Side chains at the interface of a nanobody and a DUF4160 protein

A tryptophan stood out at the binding site of the target, a bacterial DUF4160 domain-containing protein. It sat on a strand, near a lysine and a stretch of leucines, threonine and glutamate. The binder was a nanobody (VHH), and residues are numbered sequentially along each chain, not by an antibody scheme. Every structure and every effect on binding was computed rather than measured.

Target sequence: MPEIFRYHGYRFFFFSREAEEPIHVHVESAEKYAKFWLDPILLTESHGFLSKQLKEIRELIEKHEQEIRNKWNEHVTTHRQSQN

Starting nanobody: QWQLVESGGGLVQAGGSLRLSCTASGFPVSDYVSGWYRQTAGNEREWVAFIDLLDELAYADSVKGRFTISRDNAKNTVYLQMNSLKPEDTAVYYCATLESVRPRGYYYWGQGTPVTVSS

Predicted complex (target, then binder):
């Protein structure tokens, strides 16, 4: 799973085969998990995180938005070319 | 069974207002991303407004400042207040709920409520 960045115990990443879903990011910390779409930025799934943590994660996604988009475009282009 | 039922559409003159309602049954709207899409004839549905699991609101650029989404969890209902309506807002409006537990999101849709804005 391609990692985008880390921030204190949070890991932001993509799944390898997500070419047909709108741009999004997965976040994990230990057993906790969340998923955010980016266009627009929406929390679409959450397990284990407190509301305060989810708001912090949203702010991190906003701050790193351009980096996430750049790496998503690289990820989608590479995997689209390799799909059957 | 999961259902979404829209209401509140109709014919209105430009500059007017409408309030759309979407009542869910079978699931609590607060557990999912819920919102509104619209569709004109011959085109794909386009998103209009959403409210997420943290109650953060998102609007398409074309409706910002004119439309307001809200949710009443006690009534299990999502609303779209549409002000300063324009002829280009004419469309069928669909309530949608996104189930995104799987790698790929899945939308549940209502039947749609038509909105016509006359010039």
């Amino acid at each position: 799973m391609p990692e985008i960045f880390r921030y204190h115990g949070y890991r932001f990443f993509f799944f390898s085969r997500e070419a047909e879903e709108p741009i999004h990011v997965h976040v994990e910390s230990a057993e906790k998990y969340a998923k955010f779409w980016l266009d627009p930025i929406l929390l679409t799934e959450s397990h284990g995180f407190l509301s305060k943590q989810l708001k912090e994660i949203r702010e991190l996604i906003e701050k790193h938005e351009q980096e996430i988009r750049n790496k998503w475009n690289e990820h989608v282009t590479t995997h689209r070319q390799s799909q059957n | 069974q999961w259902q979404l039922v829209e209401s509140g559409g109709g014919l209105v003159q430009a500059g007017g207002s409408l309030r759309l309602s979407c009542t869910a049954s079978g699931f609590p709207v607060s557990d999912y991303v819920s919102g509104w899409y619209r569709q004109t004839a011959g085109n794909e549905r386009e998103w209009v407004a959403f409210i997420d699991l943290l109650d953060e609101l998102a609007y398409a650029d074309s409706v910002k400042g004119r439309f307001t989404i809200s949710r009443d969890n006690a009534k299990n209902t999502v609303y779209l207040q549409m002000n300063s309506l324009k002829p280009e807002d004419t469309a069928v409006y669909y309530c949608a709920t996104l189930e995104s537990v799987r790698p790929r999101g899945y939308y549940y849709w209502g039947q749609g409520t038509p909105v016509t804005v006359s010039s």

At the start, the binder's CDR2 loop lay along target L42 to E45 and reached the helix bearing target S51, L54 and R58. Its CDR3 loop met the tryptophan, target W37.

The first variant combined D52N and L98I. Binder D52, in CDR2, lay against target L42 and L43, hydrogen-bonded to the L43 backbone and formed a salt bridge with target R58. Binder L98, in CDR3, touched target W37 and T44. Predicted binding was weaker, and the nanobody could not be placed reliably. Asparagine resembles aspartate but lacks its charge, so the salt bridge was a plausible loss, although the edits were not separated.

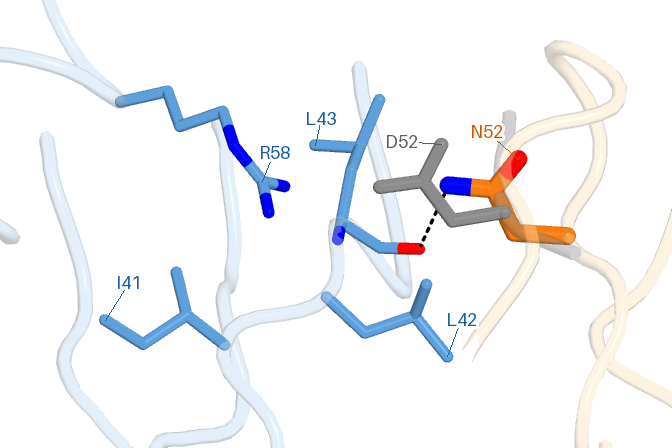
Binder edit D52N beside target I41, L42, L43 and R58, with the old side chain in gray, the new one in orange and target residues in blue. Here and below, any dashes link polar atoms that lie close in one sampled model; the discussion ignores those that don't recur across predictions.

L53Y and S100Y put two tyrosines into the starting design. In CDR2, binder L53 had rested on target L43, T44 and E45, and in CDR3, binder S100 on target T44. The modelled interface deteriorated, leaving no dependable pose. Either ring may have been too bulky for its place.

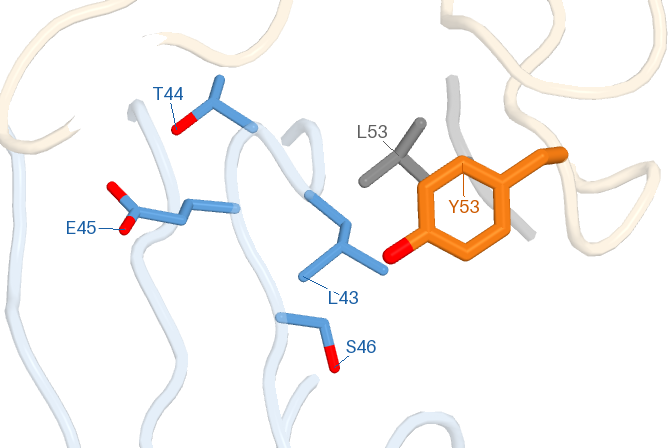
Binder edit L53Y, with target L43, T44, E45 and S46.

Next came D52I and L54W, replacing the partner of target R58 and a CDR2 leucine that touched target L43, S51 and L54. This variant was inferior by the score, and its placement was uncertain. Isoleucine's side chain can form neither a salt bridge nor a hydrogen bond, and the tryptophan may also have crowded the helix.

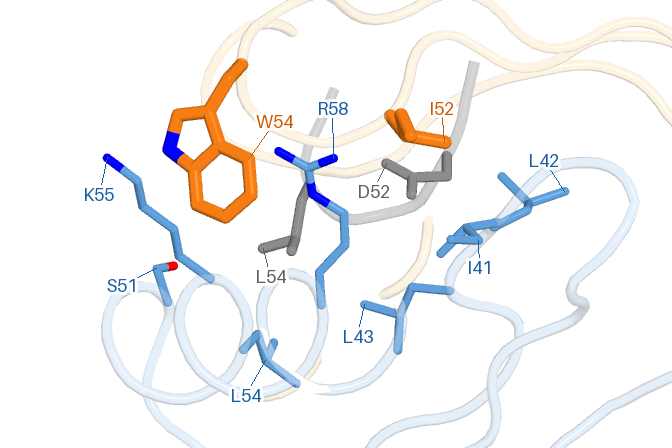
Binder edits D52I and L54W among target L42, L43, S51, L54 and R58.

S100D alone put an acid in place of the serine against target T44. Predicted binding was about the same, and the edit was not kept. The aspartate formed a salt bridge with target K35 and hydrogen bonds to target W37 and T44, but it also sat close to target E21. Repulsion between the acids, along with the cost of stripping water from a charge, may have cancelled the gains.

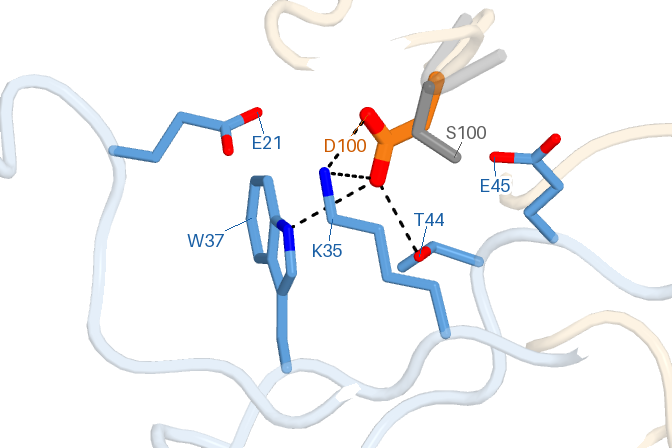
Binder edit S100D, with target E21, K35, W37, T44 and E45.

E56D shortened a CDR2 side chain that lay against target R58, while L98H changed the leucine on target W37 and T44. The modelled interaction was essentially unchanged, so the start remained the best design so far. Binder D56 only grazed target L42 and R58, binder H98 still met target W37, and binder A58 gained contact with target L42. Both edited positions seemed to allow some variation.

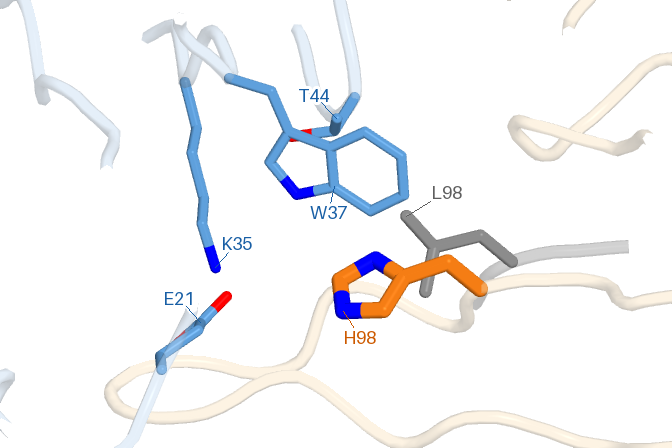
Binder edit L98H near target E21, K35, W37 and T44.

Another variant paired D52I with R104Y. It replaced the aspartate bonded to target L43 and R58, and a CDR3 arginine that merely brushed target E20 and E21. The pair was predicted to destabilize the complex, and no trustworthy pose emerged. Loss of binder D52 was shared with two earlier inferior variants, making it the likelier cause.

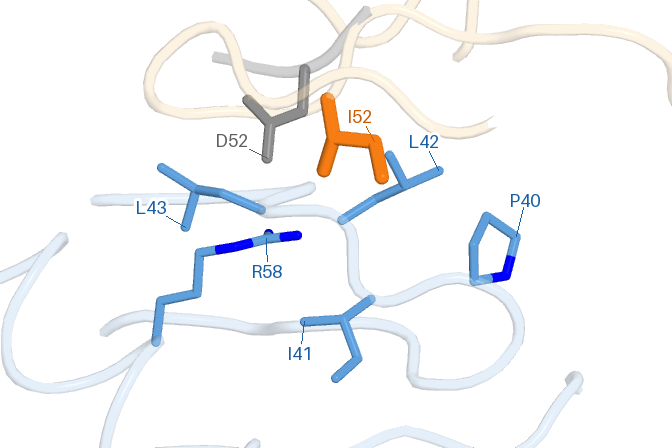
Binder edit D52I, with the variant laid onto the earlier design's pose beside target P40, I41, L42, L43 and R58.

P103G exchanged a CDR3 proline that had made only glancing contact with target E21 and K35. The modelled interface improved, and this became the best design so far. The backbone of binder G103 hydrogen-bonded to target K35 and E45, and binder S100 settled against that same glutamate. Proline restricts the backbone and has no amide hydrogen, so glycine probably let the loop turn its main chain toward these partners.

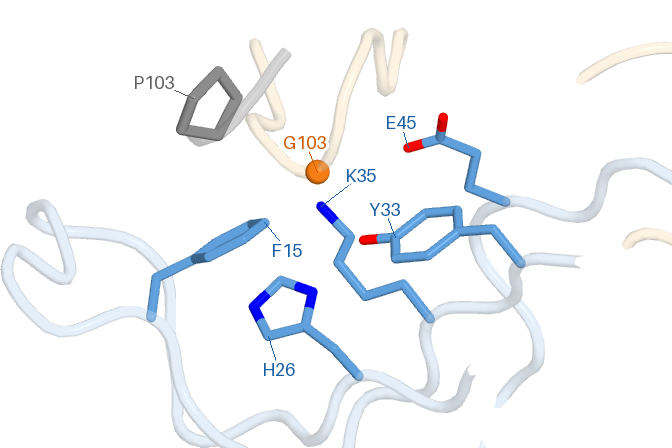
Binder edit P103G, with target F15, H26, Y33, K35 and E45.

With G103 carried forward, S100K and R102H were tried in the same loop. Binder S100 now hydrogen-bonded to target K35 and E45, and the backbone of binder R102 to target E45. The modelled interaction got weaker, with no clear binding arrangement. A lysine near target K35 could have been repelled, though the histidine may have contributed too.

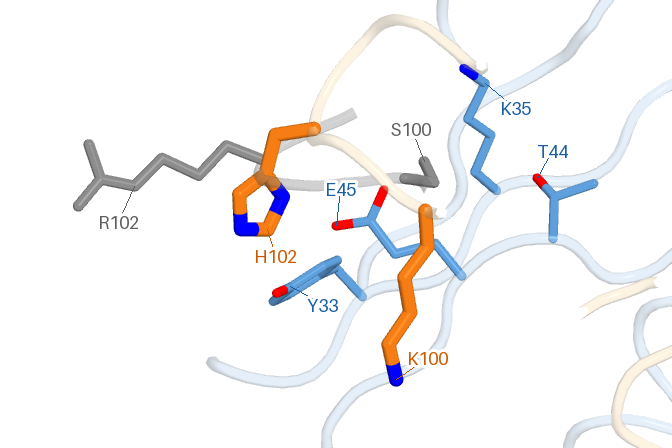
Binder edits S100K and R102H beside target Y33, K35, T44 and E45.

L54E and L98I changed two binder leucines, the first lying on target L43, S51 and L54, the second on target W37 and T44. Predicted binding was much stronger, and both edits entered the best design so far. Binder E54 kept the leucine's contacts and added a hydrogen bond to target S51, while binder I98 touched only target W37. Elsewhere, binder F50 reached target P40, and binder S100 traded target E45 for hydrogen bonds to target E21 and W37. Glutamate plausibly suited the helix because its carbon stem could pack while its tip accepted a hydrogen bond. Neither edit was tested alone, however, so the credit belonged to the pair.

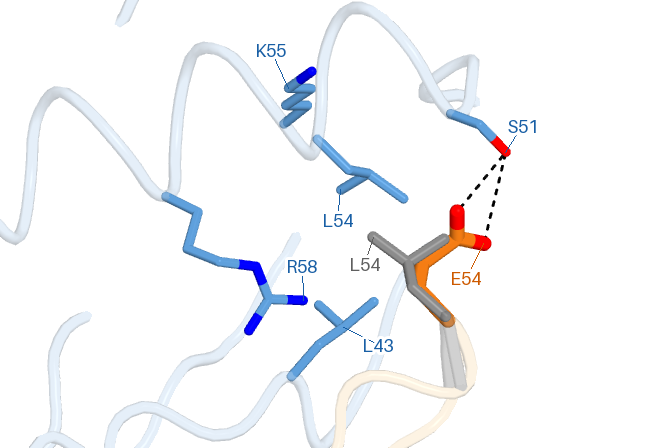
Binder edit L54E, with target L43, S51, L54, K55 and R58.

On this background, L53Y was combined with R102T. Binder L53 lay along target L43 to E45 and shared a main-chain hydrogen bond with L43. Binder R102 rested on target F15 and Y33, formed a salt bridge with target E28 and kept its backbone bond to target E45. The variant was far inferior by the score and could not be positioned with confidence. Tyrosine again may have fitted poorly, and threonine lacked both the reach and the charge of arginine.

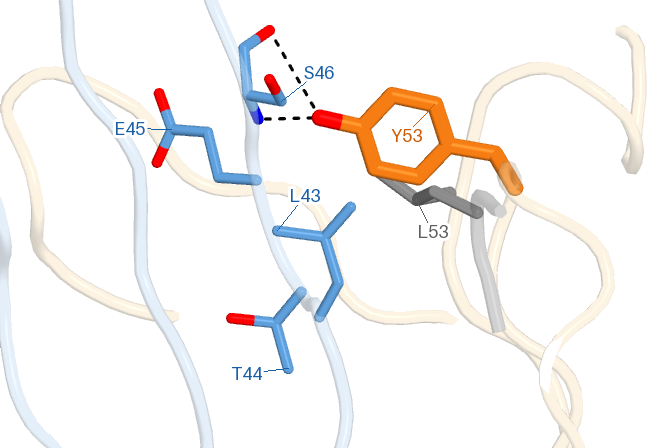
Binder edit L53Y next to target L43, T44, E45 and S46.

L53V and R102M altered the same two residues, the leucine along target L43 to E45 and the arginine on target F15, Y33 and E28. The modelled interface deteriorated sharply. Valine touched only target L43, methionine just skimmed target R17, and binder S100 swapped its hydrogen bonds to target E21, K35 and W37 for one to E45. Valine was probably too short to cover the strand, and methionine could not form a salt bridge, but their shares of the loss were unresolved.

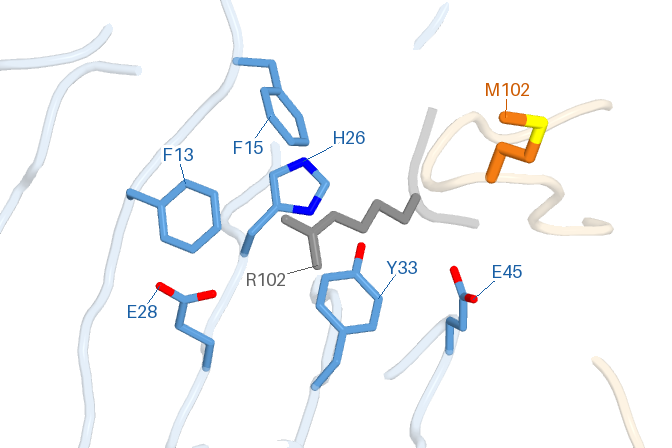
Binder edit R102M, with target F13, F15, H26, E28, Y33 and E45.

R102E, on its own, reversed the charge of the residue paired with target E28. Predicted binding weakened. The new glutamate found no lasting contact with the target, and binder S100 lost its hold on target E21 and W37. This single edit showed that position 102 mattered in the model, probably because an acid was unwelcome near target E28 and E45.

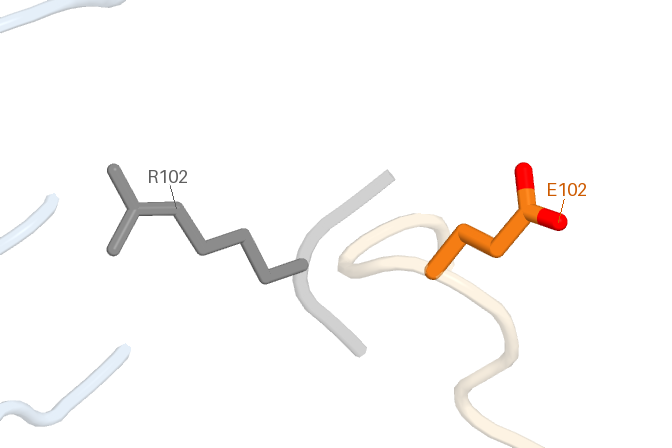
Binder edit R102E, with the old binder laid onto the new pose and no target residue close enough to be drawn.

D52K reversed a charge in CDR2, where the aspartate had bonded to target R58 and the backbone of target L43. It was predicted to destabilize the complex severely, and the pose became unreliable. Lysine would have set a positive charge against the arginine while giving up a hydrogen-bond acceptor, a reading consistent with the earlier losses when neutral residues stood there.

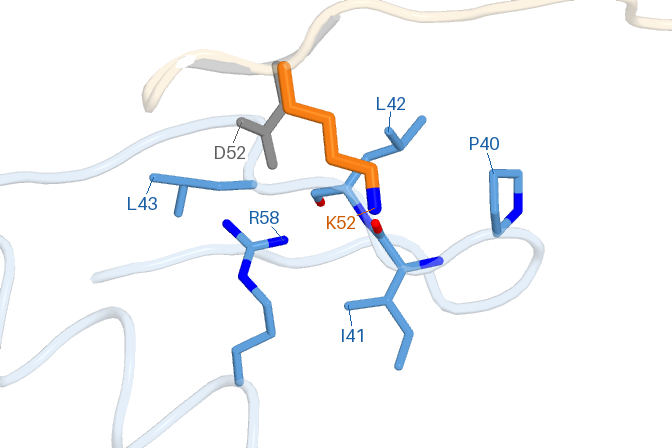
Binder edit D52K, with the variant laid onto the earlier design's pose near target P40, I41, L42, L43 and R58.

L53T came with V101E. The leucine had covered target L43 to E45, while binder V101, in CDR3, touched target E45 and bonded through its backbone to target K35. The modelled interaction got much weaker. The nanobody shifted, its T53 scarcely reached target L43, and its E101 kept only the backbone bond. Binder S100 again let go of target E21 and W37. Lost hydrophobic cover on the strand, an acid beside target E45, or both could have been responsible.

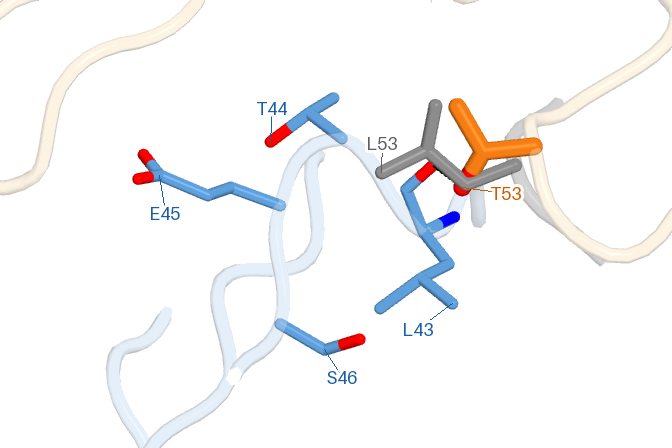
Binder edit L53T, with target L43, T44, E45 and S46.

A58S and G105D followed. Binder A58, in CDR2, had touched target P40, and binder G105, in CDR3, had made a backbone hydrogen bond to target E21. The variant was superior by the score and became the best design so far. Binder S58 stayed on target P40, while binder D105 formed a salt bridge with target K35 and both packed against and hydrogen-bonded to target W37. Binder F50 also reached that tryptophan, and binder S100 gave up its bonds to target E21, K35 and W37. The new contacts pointed toward the aspartate, despite its nearness to target E21, but no variant isolated it. Similar contacts had brought no predicted gain with S100D, so the acid's position or surroundings may have mattered.

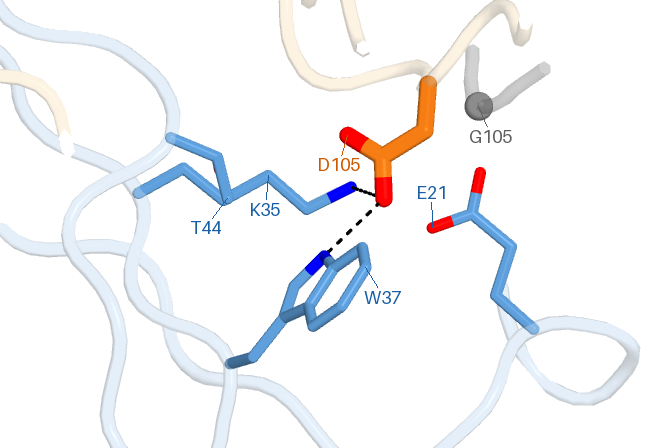
Binder edit G105D among target E21, K35, W37 and T44.

With both edits retained, L53W alone enlarged the side chain on target L43, T44 and E45. Predicted binding was far weaker, and no convincing pose was found. The indole was probably too large to fit while the two backbones stayed hydrogen-bonded. Together with the tyrosine, valine and threonine variants, this suggested a narrow preference for leucine's size and shape.

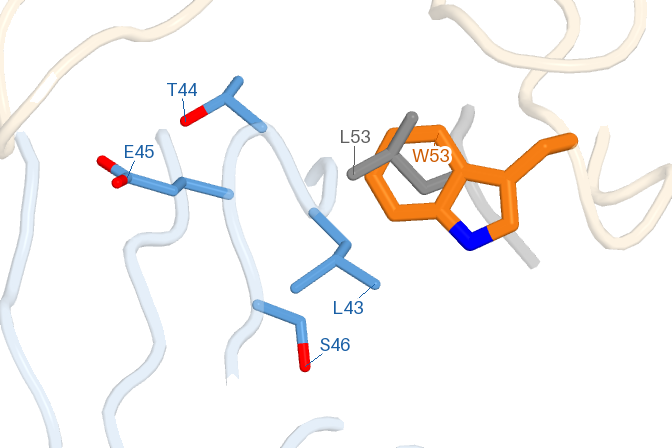
Binder edit L53W beside target L43, T44, E45 and S46.

F50G and D105E removed a CDR2 ring that lay on target W37, P40 and L42, and lengthened the acid engaging target K35 and W37. The modelled interface deteriorated greatly. Binder E105 kept the salt bridge and the tryptophan contacts, whereas binder G50 hardly met target L42. Binder Y107 also lost target W37, and binder S100 lost target T44. A gap left by the missing ring was the likelier cause, although the longer acid could have disturbed CDR3.

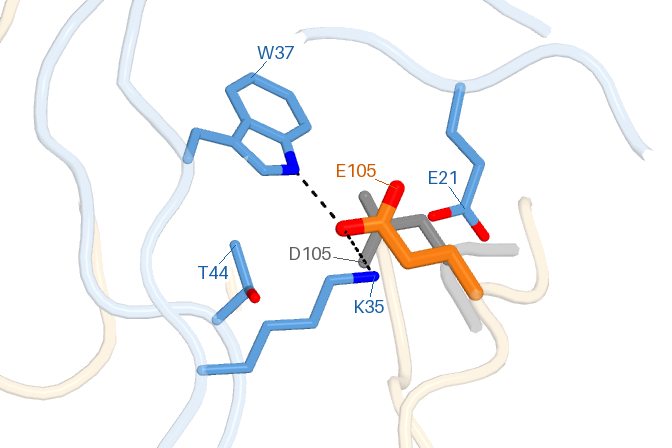
Binder edit D105E, with target E21, K35, W37 and T44.

The best design overall was the one completed by A58S and G105D, which also carried L54E, L98I and P103G. Its predicted binding was far stronger than that of the start, and its interface was modelled with confidence.

Final nanobody: QWQLVESGGGLVQAGGSLRLSCTASGFPVSDYVSGWYRQTAGNEREWVAFIDLEDELSYADSVKGRFTISRDNAKNTVYLQMNSLKPEDTAVYYCATIESVRGRDYYYWGQGTPVTVSS

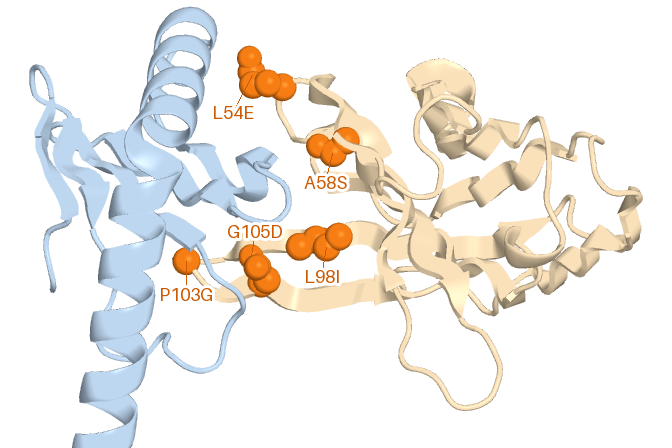
The whole final complex, with the target in pale blue, the binder in pale orange and the side chains that differ from the start as orange spheres.

Against this target, the predictions favored a CDR2 fitted closely to the strand from target L42 to E45. That meant an aspartate at binder position 52 for target R58 and the L43 backbone, a leucine at binder 53 to cover the strand, and probably a large hydrophobic ring at binder 50 for target W37, P40 and L42. A glutamate at binder 54, able to pack and to bond with target S51, was favored jointly with an isoleucine at binder 98 against target W37.

In CDR3, the predictions favored glycine at binder 103, offering its backbone to target K35 and E45, and an aspartate at binder 105 facing target K35 and W37, introduced together with serine at binder 58. They also favored a small polar residue at binder 100 and arginine at binder 102, although the final model showed only a backbone bond for that arginine, leaving its side chain's role uncertain. The changes they argued against in the binder were a neutral or positive residue at 52, an aromatic or short branched one at 53, an acid at 102 and, less certainly, bulk at 100 or removal of the ring at 50.